# Sequence changes in a minibinder against bacterial ribonuclease P protein

The target is the protein component of bacterial ribonuclease P.

Target sequence: MPECFAQHERIKRKTDFQRVYQEGSKRVSSSFILYSTIEQGRSYCRLGITASRKVGNAVVRNRCKRVLREIFRRHKPLLPQGMDIVVVVRRAMTEKRYHEILDEFCCALS

Starting binder sequence: QRALSREEREQIQRQAFAIIMSRYAARARRAGRPGEPSDEEIEQMRRDRLALIRRLERELAAQ

This is the structural model for those sequences.
């Protein structure tokens, strides 16, 4: 299923987050801060998301995560192979429509 | 033909992504409305991106 978001496509370990923060390109937008790097030796992309309590309550934070996961799931065939993406959600994302967030995401990966 | 560096290959990958996304947005606008691309459109964009990467790599390696 090309739109599946599998467990191995999730960045979970703190060391992986730190590597992407340190080595990756940083792009700031109103909805989030996005870090990305292309890792050699891996064909699939990975996504990690952090959303602090400053963004909102659990319902709000989970909606933000669902939107980003959907964007990733739908567009991962178009991404460079082996790309690790970490998204740090900002409060303004909670006020945005899906297509606005998608535009910011694509711009940040350029 | 020279070998491309890791940095040059990454830049080409990012450039190709940006070009393909821009072309899709422009086509959707001319056709009446932007929305989520269909599965067929995603597959065509993937093929277009791969072809573009090969072309950009050849052009850069020939300099």
């Amino acid at each position: 299923m090309p739109e599946c978001f599998a467990q191995h496509e999730r960045i979970k370990r703190k060391t992986d987050f730190q590597r992407v923060y340190q080595e990756g390109s940083k792009r700031v937008s109103s909805s989030f801060i996005l870090y990305s790097t292309i890792e050699q030796g891996r064909s699939y992309c990975r996504l990690g998301i952090t959303a602090s309590r400053k963004v909102g309550n659990a319902v709000v934070r989970n909606r933000c995560k669902r939107v980003l996961r959907e964007i990733f799931r739908r567009h991962k065939p178009l991404l460079p192979q082996g790309m690790d993406i970490v998204v740090v959600v900002r409060r303004a994302m909670t006020e945005k429509r899906y297509h606005e967030i998608l535009d910011e995401f694509c711009c940040a990966l350029s | 033909q020279r070998a491309l560096s890791r940095e040059e290959r990454e830049q080409i990958q990012r450039q190709a992504f940006a070009i393909i996304m821009s072309r899709y947005a422009a086509r959707a606008r001319r056709a009446g409305r932007p929305g989520e691309p269909s599965d067929e459109e995603i597959e065509q964009m993937r093929r277009d991106r791969l072809a573009l990467i090969r072309r950009l790599e050849r052009e850069l390696a020939a300099q």

All structures and binding effects described here come from a computational model's assessment of predicted complexes, not from measurement.

1. R6A, in the binder's first helix, is predicted to be tolerated, scoring about level with the starting design, which remains the reference. Binder Arg6 donates a hydrogen bond to the backbone of target Ile38, whereas alanine only grazes target Gln40. That bond therefore appears to contribute little.

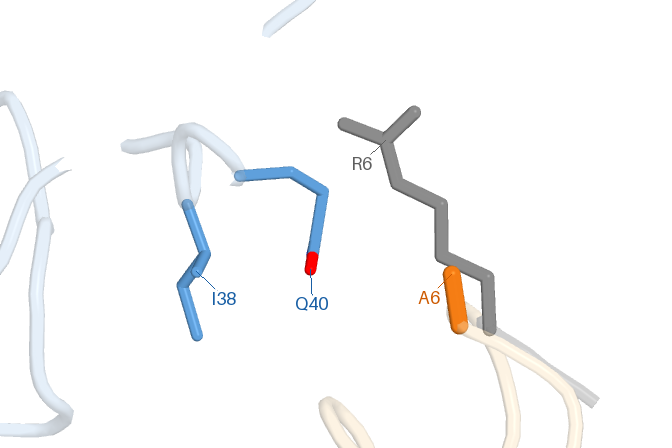
R6A beside target Ile38 and Gln40, with the old side chain in gray, the new one in orange and target residues in blue. These views use one predicted model apiece and draw its polar contacts as dashes; the text goes by what most predictions agree on, which may be fewer bonds.

2. R46F and R49W, made together in the second helix, have a strongly negative predicted effect and are discarded. In the reference, binder Arg46 lightly touches target Pro77 and Leu78, while binder Arg49 lies against Leu78 and hydrogen-bonds to the backbones of target Leu78 and Leu79. The variant cannot be placed reliably, so its contacts are unknown. Losing the flexible donor at position 49 is a plausible cause, although the two changes are not separated.

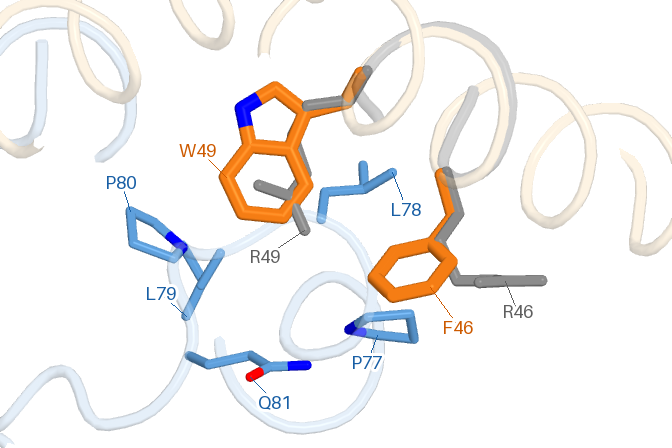
R46F and R49W overlaid on the reference pose, near target Pro77, Leu78, Leu79, Pro80 and Gln81.

3. Q13F is predicted to destabilize the complex greatly, and the reference stands. Binder Gln13, in the first helix, rests against target Pro80; with phenylalanine there, no dependable binding arrangement emerges. Aromatic rings often pair well with proline, but this site may lack room for one or may need a polar group.

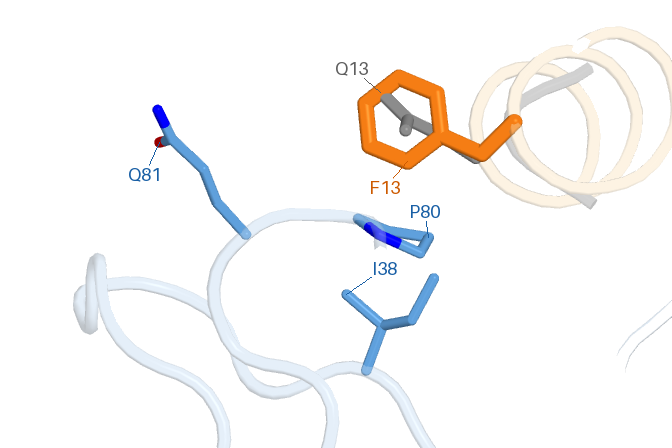
Q13F with target Ile38, Pro80 and Gln81.

4. R46Q leaves predicted binding essentially unchanged and is not retained. Where the binder's arginine only brushes target Pro77 and Leu78, glutamine sits against Pro77 and hydrogen-bonds to its backbone. The added bond brings no evident benefit, perhaps because it merely replaces bonds to water.

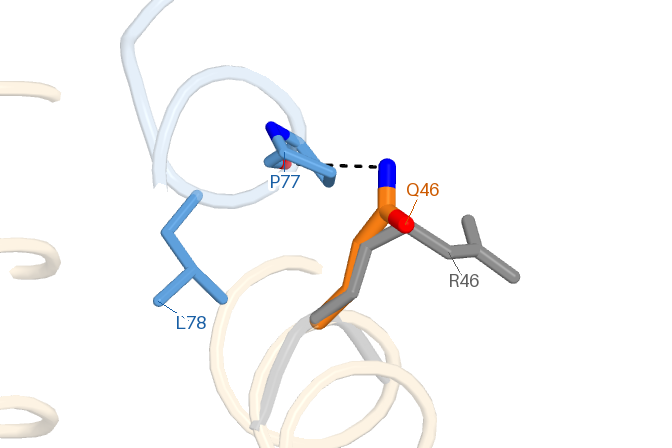
R46Q with target Pro77 and Leu78.

5. R49K is predicted to stabilize the complex, and this design becomes the reference. Like arginine, the binder's lysine lies against target Leu78 and hydrogen-bonds to the backbones of Leu78 and Leu79. The differences arise elsewhere: binder Gln13 gains a hydrogen bond to the backbone of target Gln81, binder Phe17 reaches target Pro80, and binder Ala18 eases away from target Ser110. Lysine's smaller charged group may satisfy the same carbonyls while letting the first helix settle more favorably.

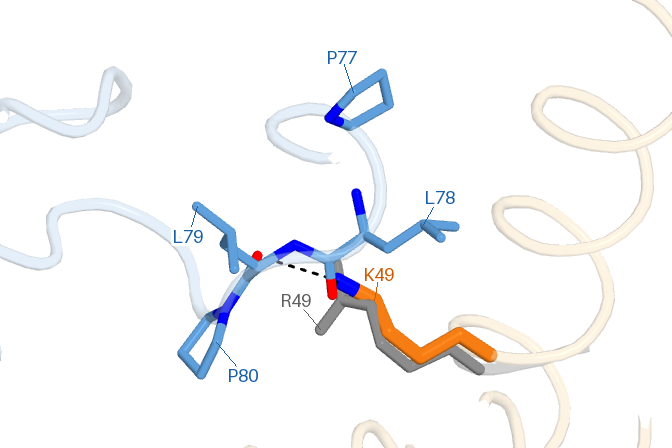
R49K with target Pro77, Leu78, Leu79 and Pro80.

6. The design combining Q13V and A18N scores far below the reference and is dropped. Beforehand, binder Gln13 contacts target Pro80 and the Gln81 backbone, and binder Ala18 just reaches target Ser110; afterwards, the binder's placement is uncertain. Valine cannot form glutamine's side-chain hydrogen bond, and both new residues favor helices less than those they replace, so either change could be responsible.

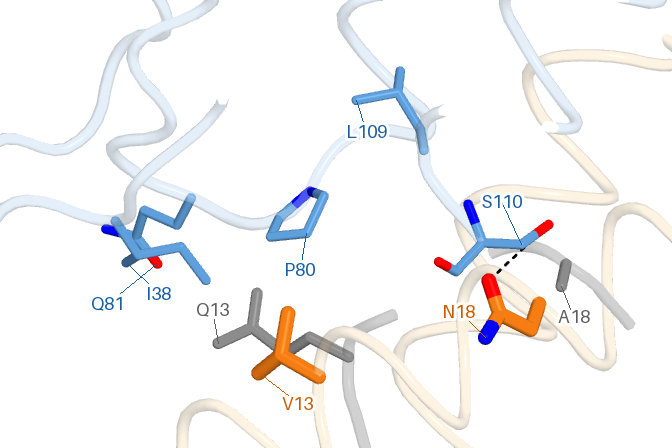
Q13V and A18N with target Ile38, Pro80, Gln81, Leu109 and Ser110.

7. With A25K, predicted binding is stronger, and the change joins R49K in the reference. Binder Ala25, in the first helix, has no consistent target contact, but the longer lysine forms a salt bridge with Asp103 on a target helix. This charge pairing probably explains the gain, which comes despite the loss of the salt bridge between binder Glu36 and target Arg74.

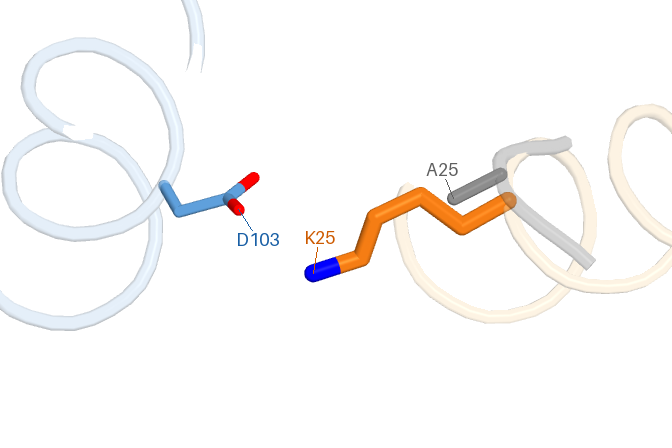
A25K with target Asp103.

8. E10W together with A18T is predicted to be highly damaging, so neither is kept. The binder's tryptophan lies against target Ile38, as Glu10 does, and its threonine meets target Ser110 more fully than Ala18. Between them on the first helix, binder Gln13 loses contact with target Ile38, and binder Arg14 exchanges its hydrogen bonds to target Ser36 for bonding to the Ser110 backbone. The added bulk may shift this helix away from the target strand, though neither change is isolated.

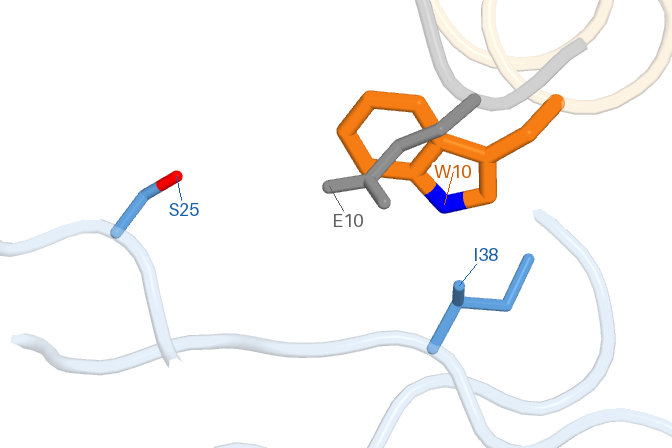
E10W with target Ser25 and Ile38.

9. Pairing E10I with K25L gives much weaker predicted binding, and the reference is unchanged. Binder Ile10 keeps the contact with target Ile38, but binder Leu25 forfeits the salt bridge and only skims target Leu102, Asp103 and Cys106. The missing charge pair is a likely contributor. Position 10 may matter as well, since both designs that replace Glu10 lose the hydrogen bond from binder Arg14 to the backbone of target Ser36.

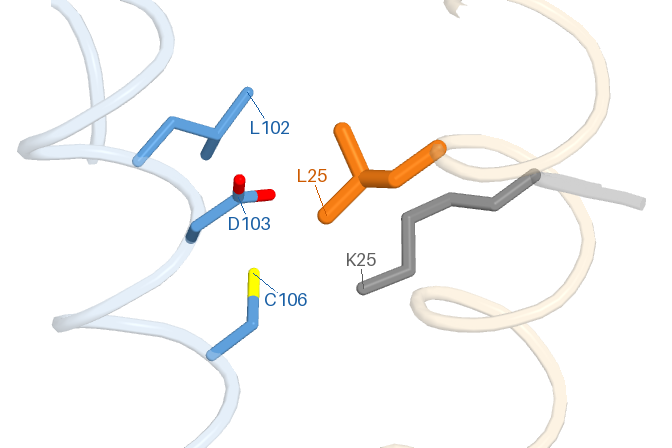
K25L with target Leu102, Asp103 and Cys106.

10. For E36L with K49E, the predicted effect is strongly negative, and both are rejected. In the reference, Glu36 in the binder's loop hydrogen-bonds to target His75 and Tyr98, while binder Lys49 engages the target backbone at Leu78 and Leu79. The variant binds in a different modelled orientation: its Leu36 lies among target Arg63, Cys64, Met93 and Thr94, and its Glu49 forms a salt bridge with target Arg74. A carboxylate cannot donate hydrogen bonds to backbone carbonyls, which may help explain the move, although E36L could also contribute.

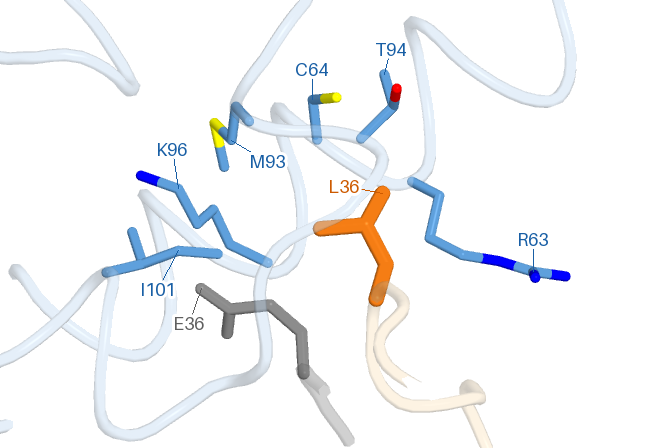
E36L, with the earlier binder overlaid on the new pose, among target Arg63, Cys64, Met93, Thr94, Lys96 and Ile101.

11. Y24L and R27K are jointly predicted to be advantageous, and both enter the reference. Neither original first-helix residue contacts the target consistently; nor does binder Lys27, and binder Leu24 only grazes target Leu78. Nearby, however, binder Ile20 and Met21 now close against Leu78, while binder Glu36 regains its salt bridge with target Arg74 and loses its hydrogen bond to target His75. The benefit seems indirect, possibly through tighter hydrophobic packing, and cannot be assigned to either change alone.

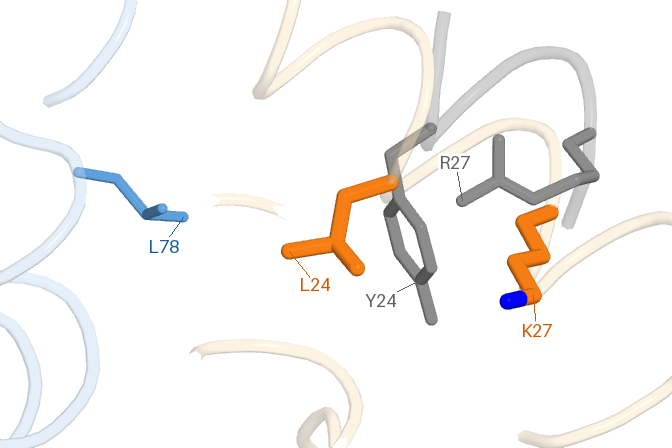
Y24L and R27K with target Leu78.

12. P37A, in the binder's loop, is neutral in its predicted effect and is not carried forward. The proline makes no persistent target contact in the reference. With alanine, the binder backbone hydrogen-bonds to target Arg74, but neighboring binder Glu36 loses its packing and salt bridge with that residue. These effects may roughly cancel.

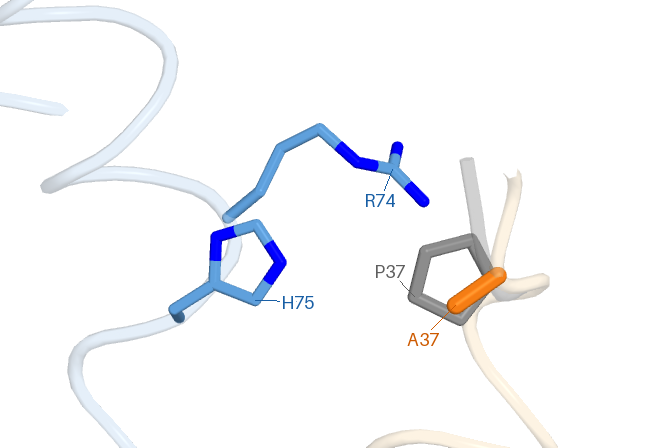
P37A with target Arg74 and His75.

13. Q1H scores about the same as the reference, which stays in place. Neither glutamine nor histidine at the binder's amino terminus makes lasting contact with the target, consistent with a position outside the interface.

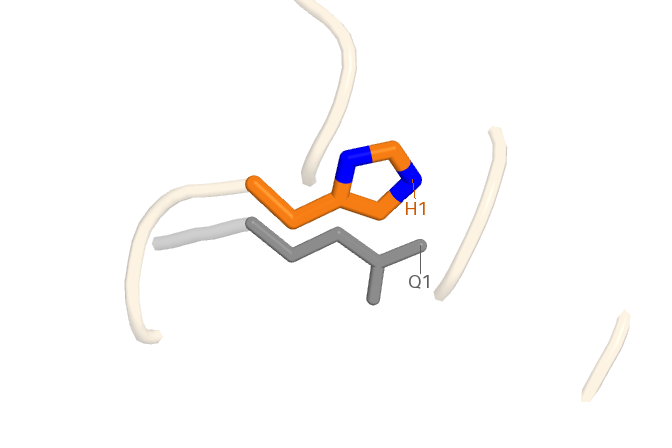
Q1H, with no target residue near enough to be shown.

14. P37F scores below the reference and is set aside. Unlike proline, the binder's phenylalanine rests against target His75 and Leu102. At the same time, binder Met21 loses contact with target His75, and binder Glu36 no longer packs against target Arg74. Since alanine is tolerated here, the penalty probably reflects the large ring displacing existing contacts more than any need for proline.

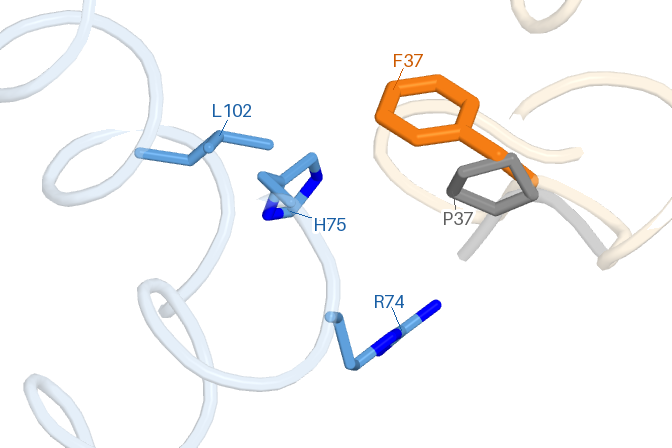
P37F with target Arg74, His75 and Leu102.

15. R14Q combined with M45W is predicted to destabilize the complex severely, and neither is adopted. Binder Arg14 hydrogen-bonds to target Ser36 and the Leu109 backbone and lies against Ser110, whereas glutamine scarcely reaches Leu109. In the second helix, binder Trp45 preserves methionine's contact with target Leu78. Binder Glu10, Phe17 and Met21 lose their contacts with target Ile38, Cys106 and His75, respectively. The pattern suggests that Arg14 anchors the first helix despite the nearby positive charge of target Arg27, although the bulky tryptophan could also dislodge the binder.

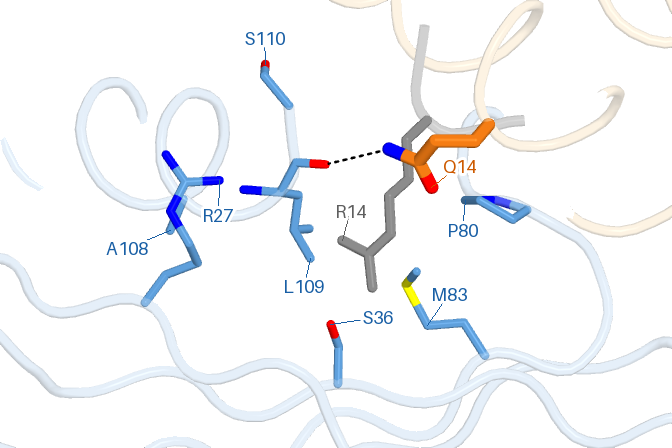
R14Q with surrounding target residues, including Arg27, Ser36, Leu109 and Ser110.

16. Q15R makes no appreciable difference to predicted binding, and the reference is retained. Although it adjoins Arg14 in the binder's first helix, position 15 has no sustained target contact with either side chain, so the added charge apparently finds no partner.

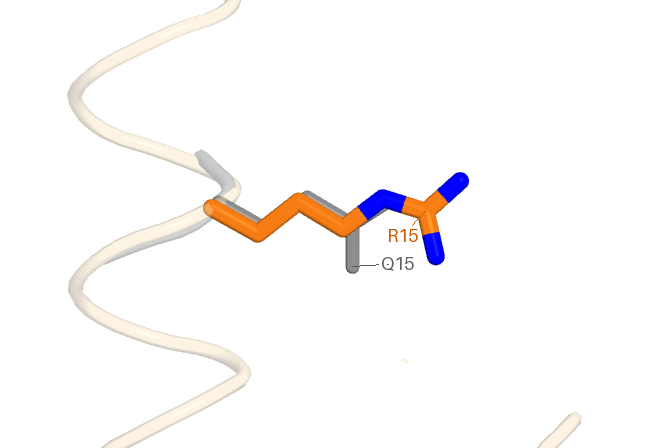
Q15R, with no target residue close enough to appear.

17. P37A with S38T is predicted to be tolerated, matching the reference without replacing it. Binder Ala37 again hydrogen-bonds through its backbone to target Arg74, and binder Glu36 again loses its salt bridge there. Binder Thr38 brushes Arg74, where serine has no regular contact, and binder Asp39 approaches the like-charged target Glu3. The loop appears to accommodate these small changes with little net effect.

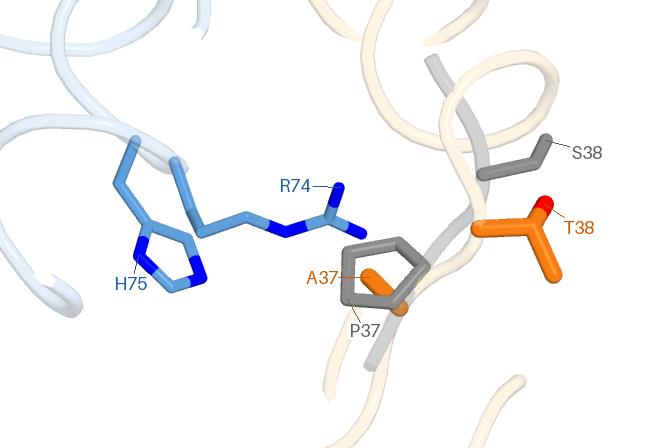
P37A and S38T with target Arg74 and His75.

The best design overall is design 11, which carries Y24L, A25K, R27K and R49K. It scores far above the starting design, and its interface is predicted with confidence.

Final binder sequence: QRALSREEREQIQRQAFAIIMSRLKAKARRAGRPGEPSDEEIEQMRRDKLALIRRLERELAAQ

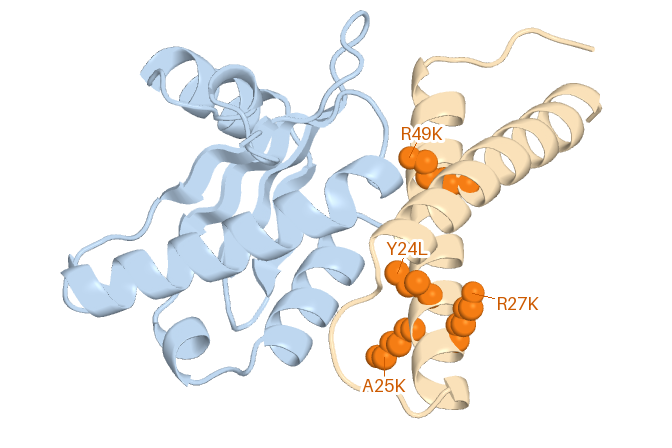
The whole final complex, with the target in pale blue, the binder in pale orange and the side chains that differ from the start as orange spheres.

Against this target, the predictions favor a hydrophobic center built around target Leu78. Binder Phe17 spans target Leu78, Leu79, Pro80, Cys106 and Leu109, while binder Ile20, Met21, Ile42 and Met45 also gather around Leu78. Binder Leu24 and Lys27, evaluated only as a pair, seem to support this packing.

Around that center, the predictions favor polar side chains with specific partners: lysine at binder position 49 for the target backbone from Pro77 to Leu79, lysine at 25 for target Asp103, and glutamine at 13 for target Pro80 and Gln81. Arginine at 14, for target Ser36 and Leu109, and glutamate at 10, beside target Ile38, also appear worth keeping, though that evidence comes from paired changes. Binder positions 1, 6 and 15 accept the changes tried, as do 46 with glutamine and 37 and 38 with small residues. The predictions disfavor phenylalanine at 13 or 37, along with combinations that put bulky hydrophobic residues at 10 or remove the positive side chains at 14, 25 or 49.